# A minibinder on the β-strands of a phosphopantetheinyl transferase

A tryptophan is the landmark of this site, its broad indole ring set among β-strands that carry small hydrophobic side chains and long arginines. It belongs to the target, a 4'-phosphopantetheinyl transferase domain-containing protein from Hyphomicrobiales, and the binder is a 78-residue miniprotein. Every structure and binding effect described here is a model's estimate, and none has been measured.

Target sequence: MIVGVGVDLCRVDRIRRSVDRFGKDWLDEVFTDAEQARLGPGEQLVQRAAMGFALKEACSKTIGTGFAGGNRRHNFLVNIDGLGCSIRLTGAARRRAVNLCGTSALVQLRTHIRSTAWVSALAVLEVGSSRSWIGCTDLLSLLPD

Starting binder sequence: SKKLLKKLKKRKKKLKKKYPEEKMKAVNVIAKAVEAVANGEEPSEEQLGIKVKLPKKDFDILLKLFKQLIDIFEKIFN

Predicted complex (target, then binder):
């Protein structure tokens, strides 16, 4: 059963400006070191950071709290590579998802980058099987336009 | 452009006739995010998520609608 839907649209240029101006300080605010290690170099970093930022925003909306109440962006651990994306909920975010879905919470994700200008993210929270959390089933595409 | 925003509104109205109210809650979340950006607004920190009760099989429908609305959004910015 689907119990939550979240969406975010993010300007890649906004993320690029934040990375250019603040560098690692901005990255540390949004991503863990483990997440940052998978962002890649140059423009790939900016694109993956934009997708990761939008996925965290969309996912936080599926649990109805955003980043309030002790929920931080670090409570939404994303992995983005050429094969797809996934998310793992921890701490307060995990507890909230369990409160909504029981121990079988699953998040389905989609992200798309269009013309390097915008990232779209869809997150769908559902009651899963006996596996107790997280899922990314498909990445729409990392195709540049 | 105002023309493409009218297309988005027309599409949303069509979907409202096609889908039951519970599905339209999810469609409206997607449409509101697109409308905000199309109007030159940042999608706000507002709660754009929504609680629903939908069958798991409806994920493919939500995904299809998401793609359709994003295609309209992209035309606004091209």
């Amino acid at each position: 059963m689907i119990v939550g839907v979240g969406v975010d649209l993010c300007r890649v240029d906004r993320i690029r400006r934040s990375v250019d101006r603040f560098g690692k300080d901005w990255l540390d605010e949004v991503f863990t070191d483990a997440e940052q290690a998978r962002l890649g170099p140059g423009e790939q970093l900016v694109q993956r950071a934009a997708m990761g930022f939008a996925l965290k925003e969309a996912c936080s909306k599926t649990i109805g709290t955003g980043f309030a109440g002790g929920n931080r962006r670090h409570n939404f651990l994303v992995n983005i590579d050429g094969l797809g994306c996934s998310i793992r909920l921890t701490g307060a975010a995990r507890r909230r998802a369990v409160n909504l879905c029981g121990t079988s919470a699953l998040v389905q994700l989609r992200t798309h980058i269009r013309s390097t200008a915008w990232v779209s993210a869809l997150a769908v929270l559902e009651v899963g099987s006996s596996r107790s959390w997280i899922g990314c089933t498909d990445l729409l595409s990392l195709l540049p336009d | 452009s105002k023309k493409l925003l009218k297309k988005l509104k027309k599409r949303k109205k069509k979907l409202k006739k096609k889908y039951p109210e519970e599905k339209m809650k999810a469609v409206n979340v997607i449409a509101k995010a697109v409308e905000a950006v199309a109007n030159g607004e940042e999608p706000s920190e507002e709660q754009l998520g929504i609680k629903v009760k939908l069958p798991k099989k409806d994920f493919d429908i939500l995904l299809k609608l998401f793609k359709q609305l994003i295609d309209i959004f992209e035309k606004i910015f091209n």

That tryptophan is Trp118. The binder's second helix lies against it and against the target's Val7 and Leu9. A short binder strand and the loop after it pair with the target's N-terminal strand, while the third helix runs across the target from Arg110 to Val124. Each mutant carries substitutions in the binder and is compared with the current lead, initially the starting design.

## The helices and the strand between them

With F66G + F73Y, computed binding goes down sharply. In the lead, Phe66 covers the target's Ser120, Ala121 and Leu122, and Phe73 rests on target Trp118. The mutant cannot be placed reliably. Glycine removes a large nonpolar surface and tends to destabilize helices, while tyrosine adds a hydroxyl, but their effects cannot be separated here.

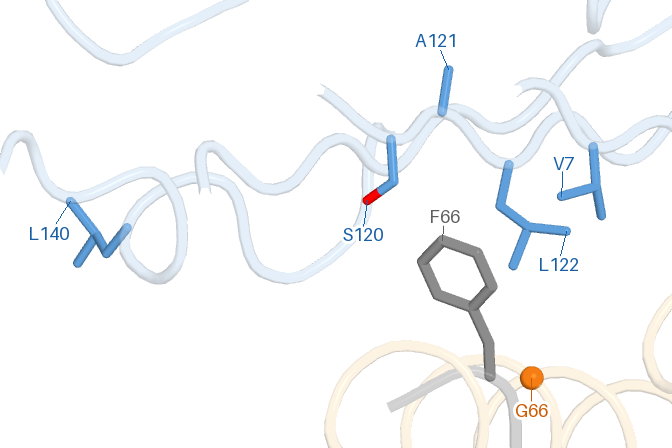
F66G near target Ser120, Ala121 and Leu122, with the old side chain gray, the new one orange and target residues blue. Throughout, dashed lines are the polar contacts of just the one model drawn; the text goes by what most predictions agree on, which may be fewer bonds.

A26D + L54Y is predicted to be severely damaging. The binder's Ala26 only grazes target Val5, while Leu54 lies against target Ile2 and shares a backbone hydrogen bond with it. A charge beside valine or a bulky ring beside isoleucine could each explain why the model finds no convincing complex.

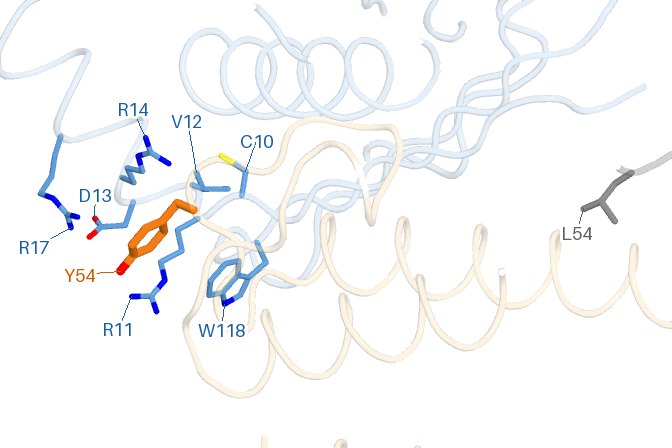
L54Y, with the mutant laid onto the earlier pose and target Arg11, Arg14 and Trp118 among the residues drawn.

F66M lowers predicted affinity. Methionine still reaches target Leu122 but gives up Ser120 and Ala121, and the binder shifts. Its Val29, Val34 and Val37 lose their contacts with target Val7 and Leu9, while its Pro43 meets Trp118 and its Glu45 engages Arg11 and Arg14. Hydrophobicity alone seems insufficient: a flat, rigid ring probably seats the helix better than a flexible chain.

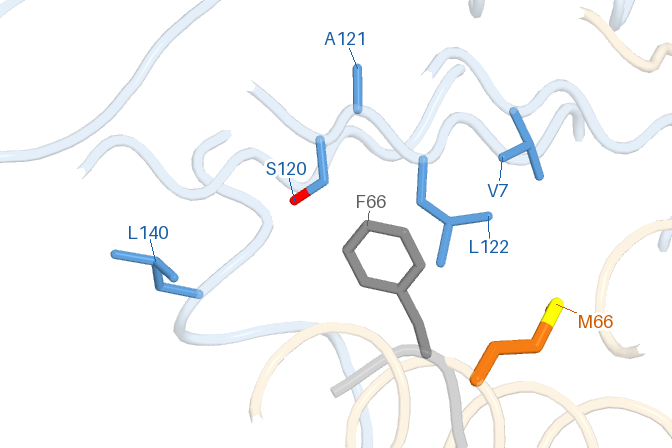
F66M near target Val7, Ser120, Ala121 and Leu122.

The I50M + V52A mutant is far less likely to bind, by the model, and has no dependable binding position. In the lead, Ile50 and Val52 form backbone hydrogen bonds with target Val5 and Val3, and Val52 nestles against Ile2 and Val3. Both substitutions remove β-branched residues, which favor extended backbones, and alanine also offers less packing surface.

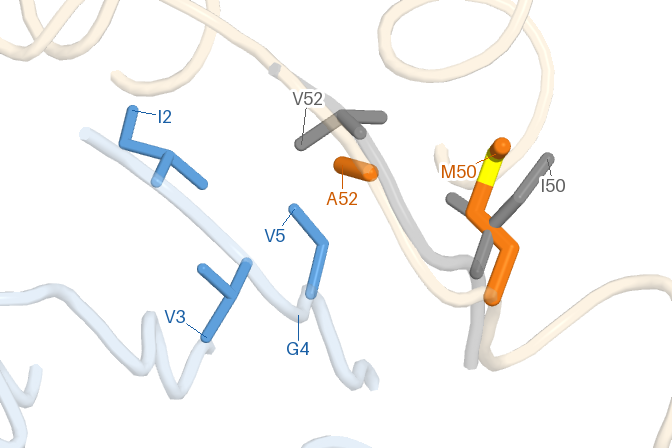
V52A + I50M beside target Ile2, Val3, Gly4 and Val5.

Predicted affinity decreases greatly with G49Q + K56Y. The binder's Gly49 skims target Val5, Gly6 and Lys61, and Lys56 lies along target Met1 while hydrogen-bonding to the Val127 backbone. The mutant's placement is uncertain. Glutamine may crowd the strand pairing, although tyrosine could also be responsible.

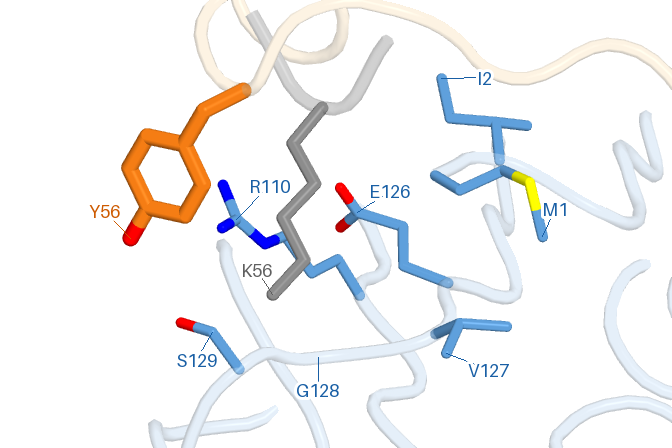
K56Y near target Met1, Glu126 and Val127.

## The charged rim and the adjoining nonpolar surface

E42D + L63V is predicted to be advantageous, and both substitutions enter the current lead. Binder residue 42 exchanges a salt bridge with target Arg11 for one with Arg14, and Val63 leans on target Arg110 as leucine did. Each side chain becomes shorter while keeping its chemical character. That may improve the fit, but neither can take the credit alone.

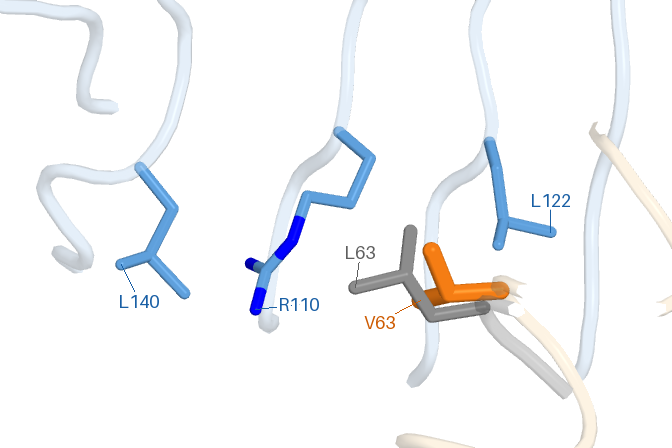
L63V near target Arg110, Leu122 and Leu140.

A26D + G49D sends computed binding steeply down. In the current lead, Ala26 sits against target Val5 and Gly49 brushes the same strand. No trustworthy complex emerges with the aspartates, possibly because burying a carboxylate here means stripping away its water. Each position has now been changed twice, always alongside another, so the blame remains shared.

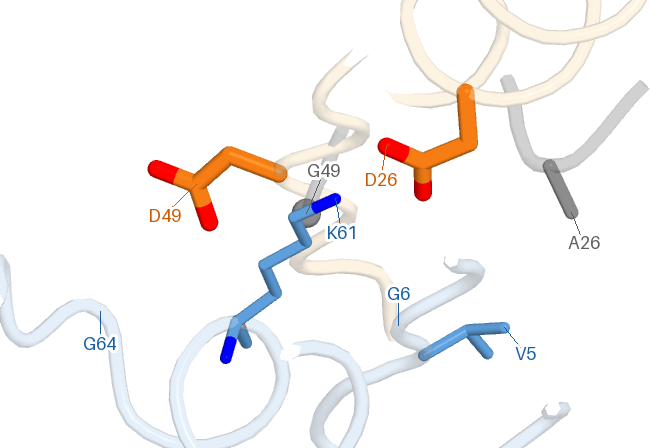
G49D + A26D, shown with target Val5, Gly6, Lys61 and Gly64.

For D42S + E74D, predicted affinity decreases. Ser42 makes a hydrogen bond to target Arg14 in place of the salt bridge, while Asp74 keeps both the packing and the salt bridge with target Arg114. The binder's Lys51 also comes close to target Arg96, a like charge. The lost ion pair and this repulsion are plausible costs, though the shorter acid at 74 may contribute.

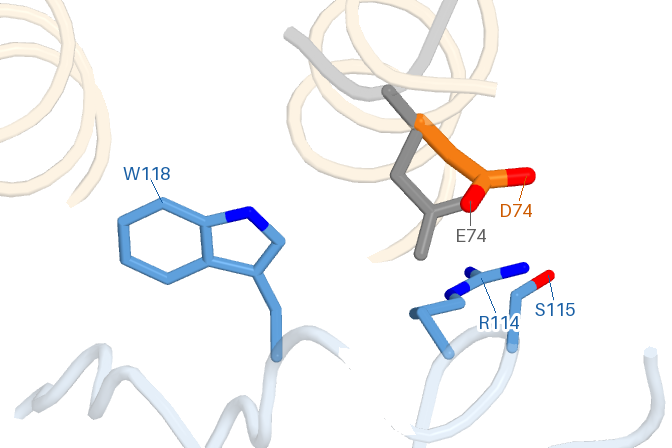
E74D near target Arg114, Ser115 and Trp118.

F66S is predicted to be highly damaging. The lead's Phe66 spans target His112, Ser120, Ala121 and Leu122, and with serine the model cannot settle on a bound arrangement. A small polar residue presumably leaves this patch uncovered. Together with the milder loss for methionine, this suggests that both size and shape matter.

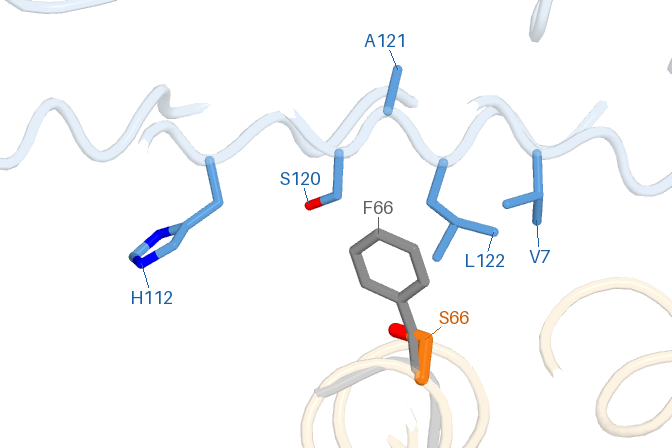
F66S near target His112, Ser120, Ala121 and Leu122.

On its own, K56Y makes the binder less likely to bind, by the model. The lysine's contacts with target Met1 and Val127 disappear, tyrosine finds no lasting partner, and the binder adopts a different pose. A bulky ring seems poorly suited to this spot at the start of the third helix.

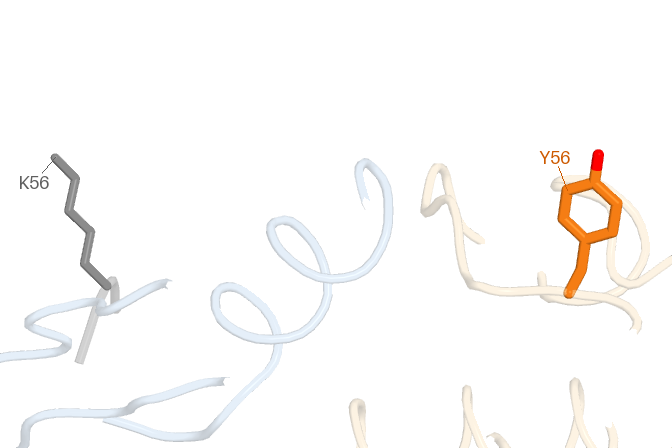
K56Y, with the old binder laid onto the new pose and no target residue close enough to be drawn.

## Along the target's N-terminal strand

Computed binding falls a long way with I30E. The binder's Ile30 rests on target Val7, and the glutamate mutant has no well-defined place on the target. Valine offers a carboxylate neither a hydrogen bond nor a countercharge, so the likely problem is a charge in a nonpolar environment.

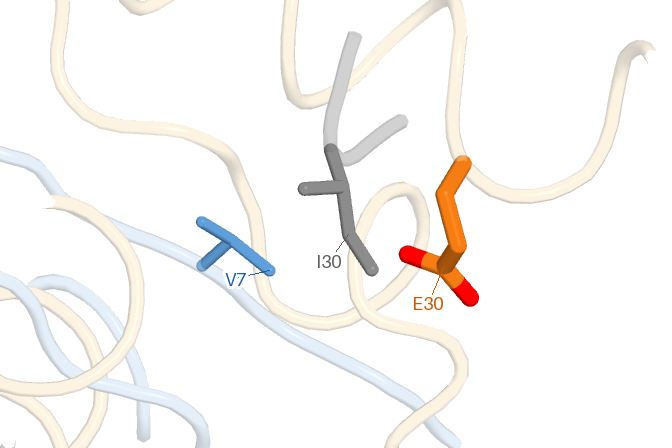
I30E beside target Val7, with the mutant laid onto the earlier pose.

L54F + F59I is predicted to be damaging. Phe54 keeps the backbone hydrogen bond to target Ile2 and adds side-chain contact. Ile59 retains target Gln108 and Val124, but trades Arg110 for Ile2. Farther away, the binder's Ala26 and Val29 lose target Val5 and Val7, and Ile50 loses its backbone bond to Val5. The local gains apparently come at the expense of the wider interface.

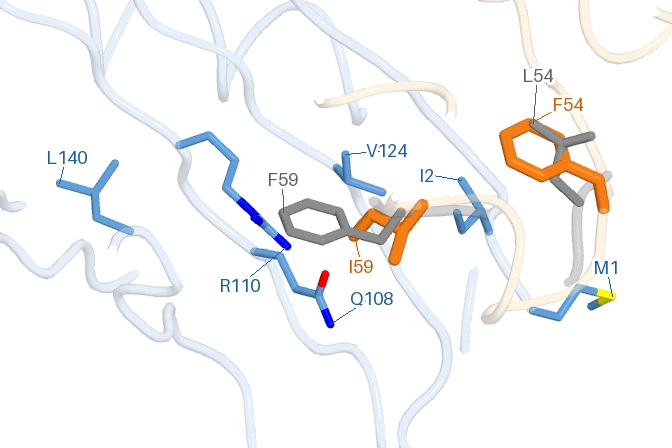
F59I + L54F near target Ile2, Gln108, Arg110 and Val124.

With V52A + E74N, the binder is much less likely to bind, by the model, and its position becomes unresolved. Val52 had fitted against target Ile2, Val3 and Gly4, and Glu74 had paired with target Arg114. Alanine offers less surface, and neutral asparagine cannot form a salt bridge. Both mutants containing V52A fare badly, which implicates that substitution without isolating it.

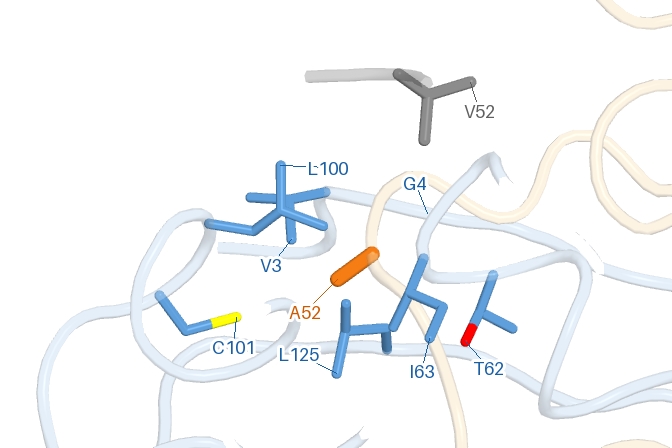
V52A near target Val3, Gly4 and Leu100, with the mutant laid onto the earlier pose.

## The helix faces around Leu9 and Trp118

V37E + L62R causes a large decrease in predicted affinity. Glu37 preserves valine's contact with target Leu9, reaches Trp118 and forms a salt bridge with Arg14. Leu62 had lightly touched target Ile2, Val5, Leu122 and Val124, whereas Arg62 makes no consistent contact, and the pose changes. A charge facing that hydrophobic cluster may cost more than the new salt bridge returns.

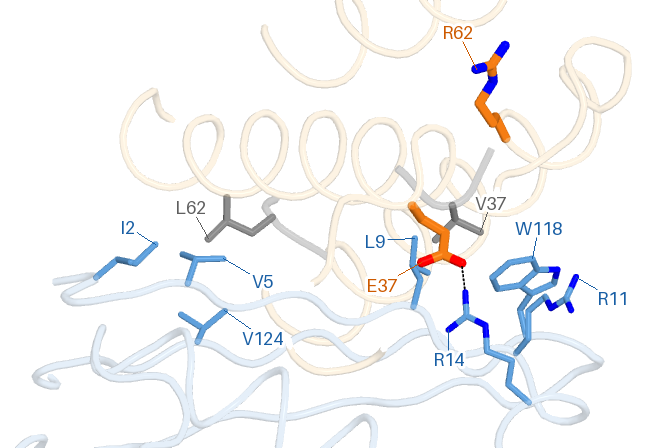
V37E + L62R, shown with target Leu9, Arg14, Trp118, Ile2, Val5 and Val124.

A33Y + D71W also drives computed binding far down. Where Ala33 simply met target Leu9, tyrosine contacts Val7, Asp8 and Leu9 and hydrogen-bonds to the latter two. However, Trp71 gives up the aspartate's salt bridge with target Arg114, and the binder's Ala26 and Val29 lose Val5 and Val7. The tyrosine may prop the helix away from the target, or the missing charge may dominate.

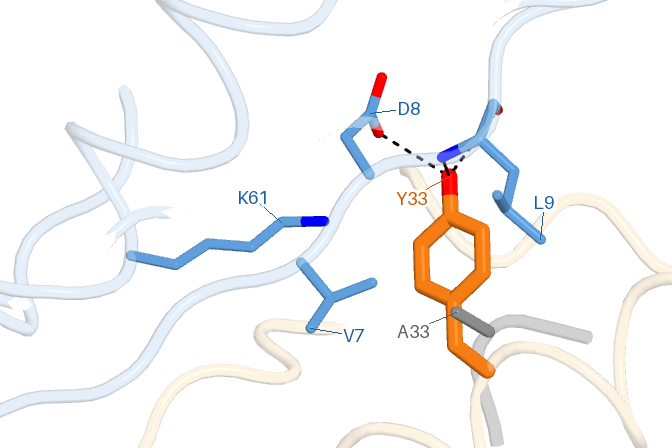
A33Y near target Val7, Asp8, Leu9 and Lys61.

Predicted affinity decreases with F73W. Both the old and new rings lie against target Trp118, so the contacts do not explain the loss. The larger indole may simply fit less comfortably.

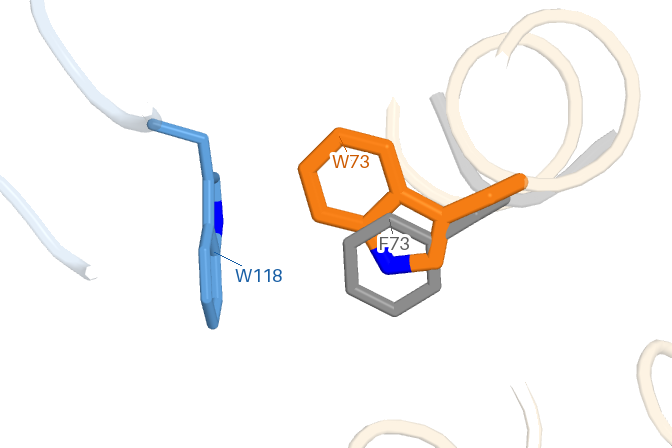
F73W beside target Trp118.

## Where the binder meets Met1 and Val5

Computed binding goes up with K56S, which is carried into the current lead. Lysine lay along target Met1 and bonded to the Val127 backbone; serine instead hydrogen-bonds to the Met1 backbone. Since tyrosine loses ground here, a compact polar group seems the better match, perhaps because it bonds without having to immobilize a long chain.

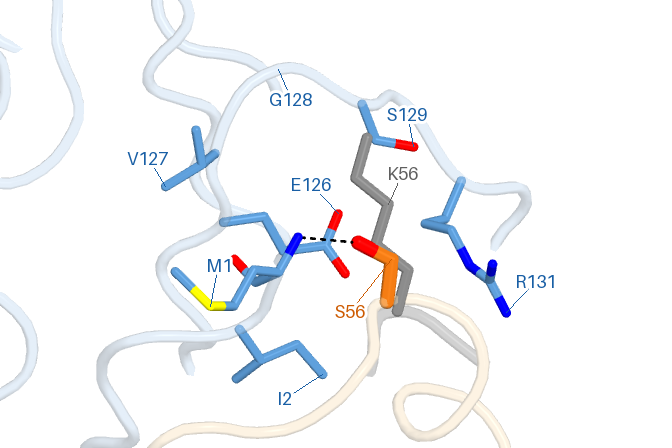
K56S near target Met1, Glu126 and Val127.

The I50A mutant is more likely to bind, by the model, and becomes the current lead. Alanine preserves the backbone hydrogen bond to target Val5, so β-branching is evidently dispensable here. The third helix adjusts: Phe59 trades target Gln108 for Thr111, Val63 trades Arg110 for His112, Phe66 also contacts His112, and Glu74 packs less closely against Arg114. Removing bulk may let the binder settle better, though the link is indirect.

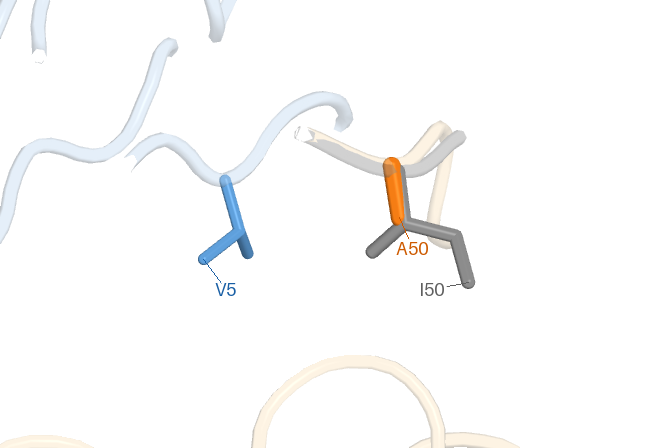
I50A beside target Val5.

## What this target wants from a binder

The best design overall combines E42D + I50A + K56S + L63V. Its predicted affinity is far higher than that of the starting design, and the model is confident about its interface.

Final binder sequence: SKKLLKKLKKRKKKLKKKYPEEKMKAVNVIAKAVEAVANGEDPSEEQLGAKVKLPSKDFDILVKLFKQLIDIFEKIFN

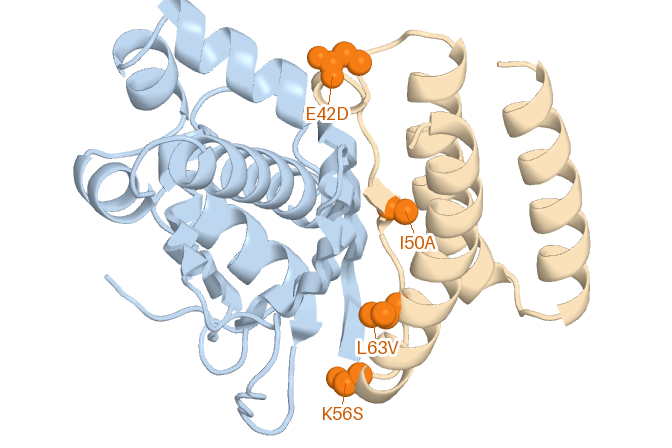
The final complex, with the target pale blue, the binder pale orange and side chains that differ from the start as orange spheres.

The predictions favor backbone pairing from binder Leu48, Ala50, Val52 and Leu54 to target Val7, Val5, Val3 and Ile2. Alanine suits position 50, valine is the safer choice at 52, and a small polar serine suits 56, where it bonds to target Met1 and Glu126.

On the third helix, they favor phenylalanine at 66 over the target's Ser120 to Leu122, and at 73 against Trp118, supported by nonpolar Phe59, Val63 and Ile70. The second helix should present small or aliphatic side chains at 26, 29, 30, 33 and 37 toward target Val5, Val7 and Leu9. Acids belong at the rim, with Asp42 facing target Arg14 and Asp71 and Glu74 facing Arg114, although the evidence for these comes from paired substitutions.

The clearest things to avoid, by the model, are a smaller or more flexible residue at 66, a negative charge at 30, tyrosine at 56 and tryptophan at 73. The paired mutants also caution against charges at 26, 49 and 62, and against adding bulk for a local contact when the rest of the interface loosens.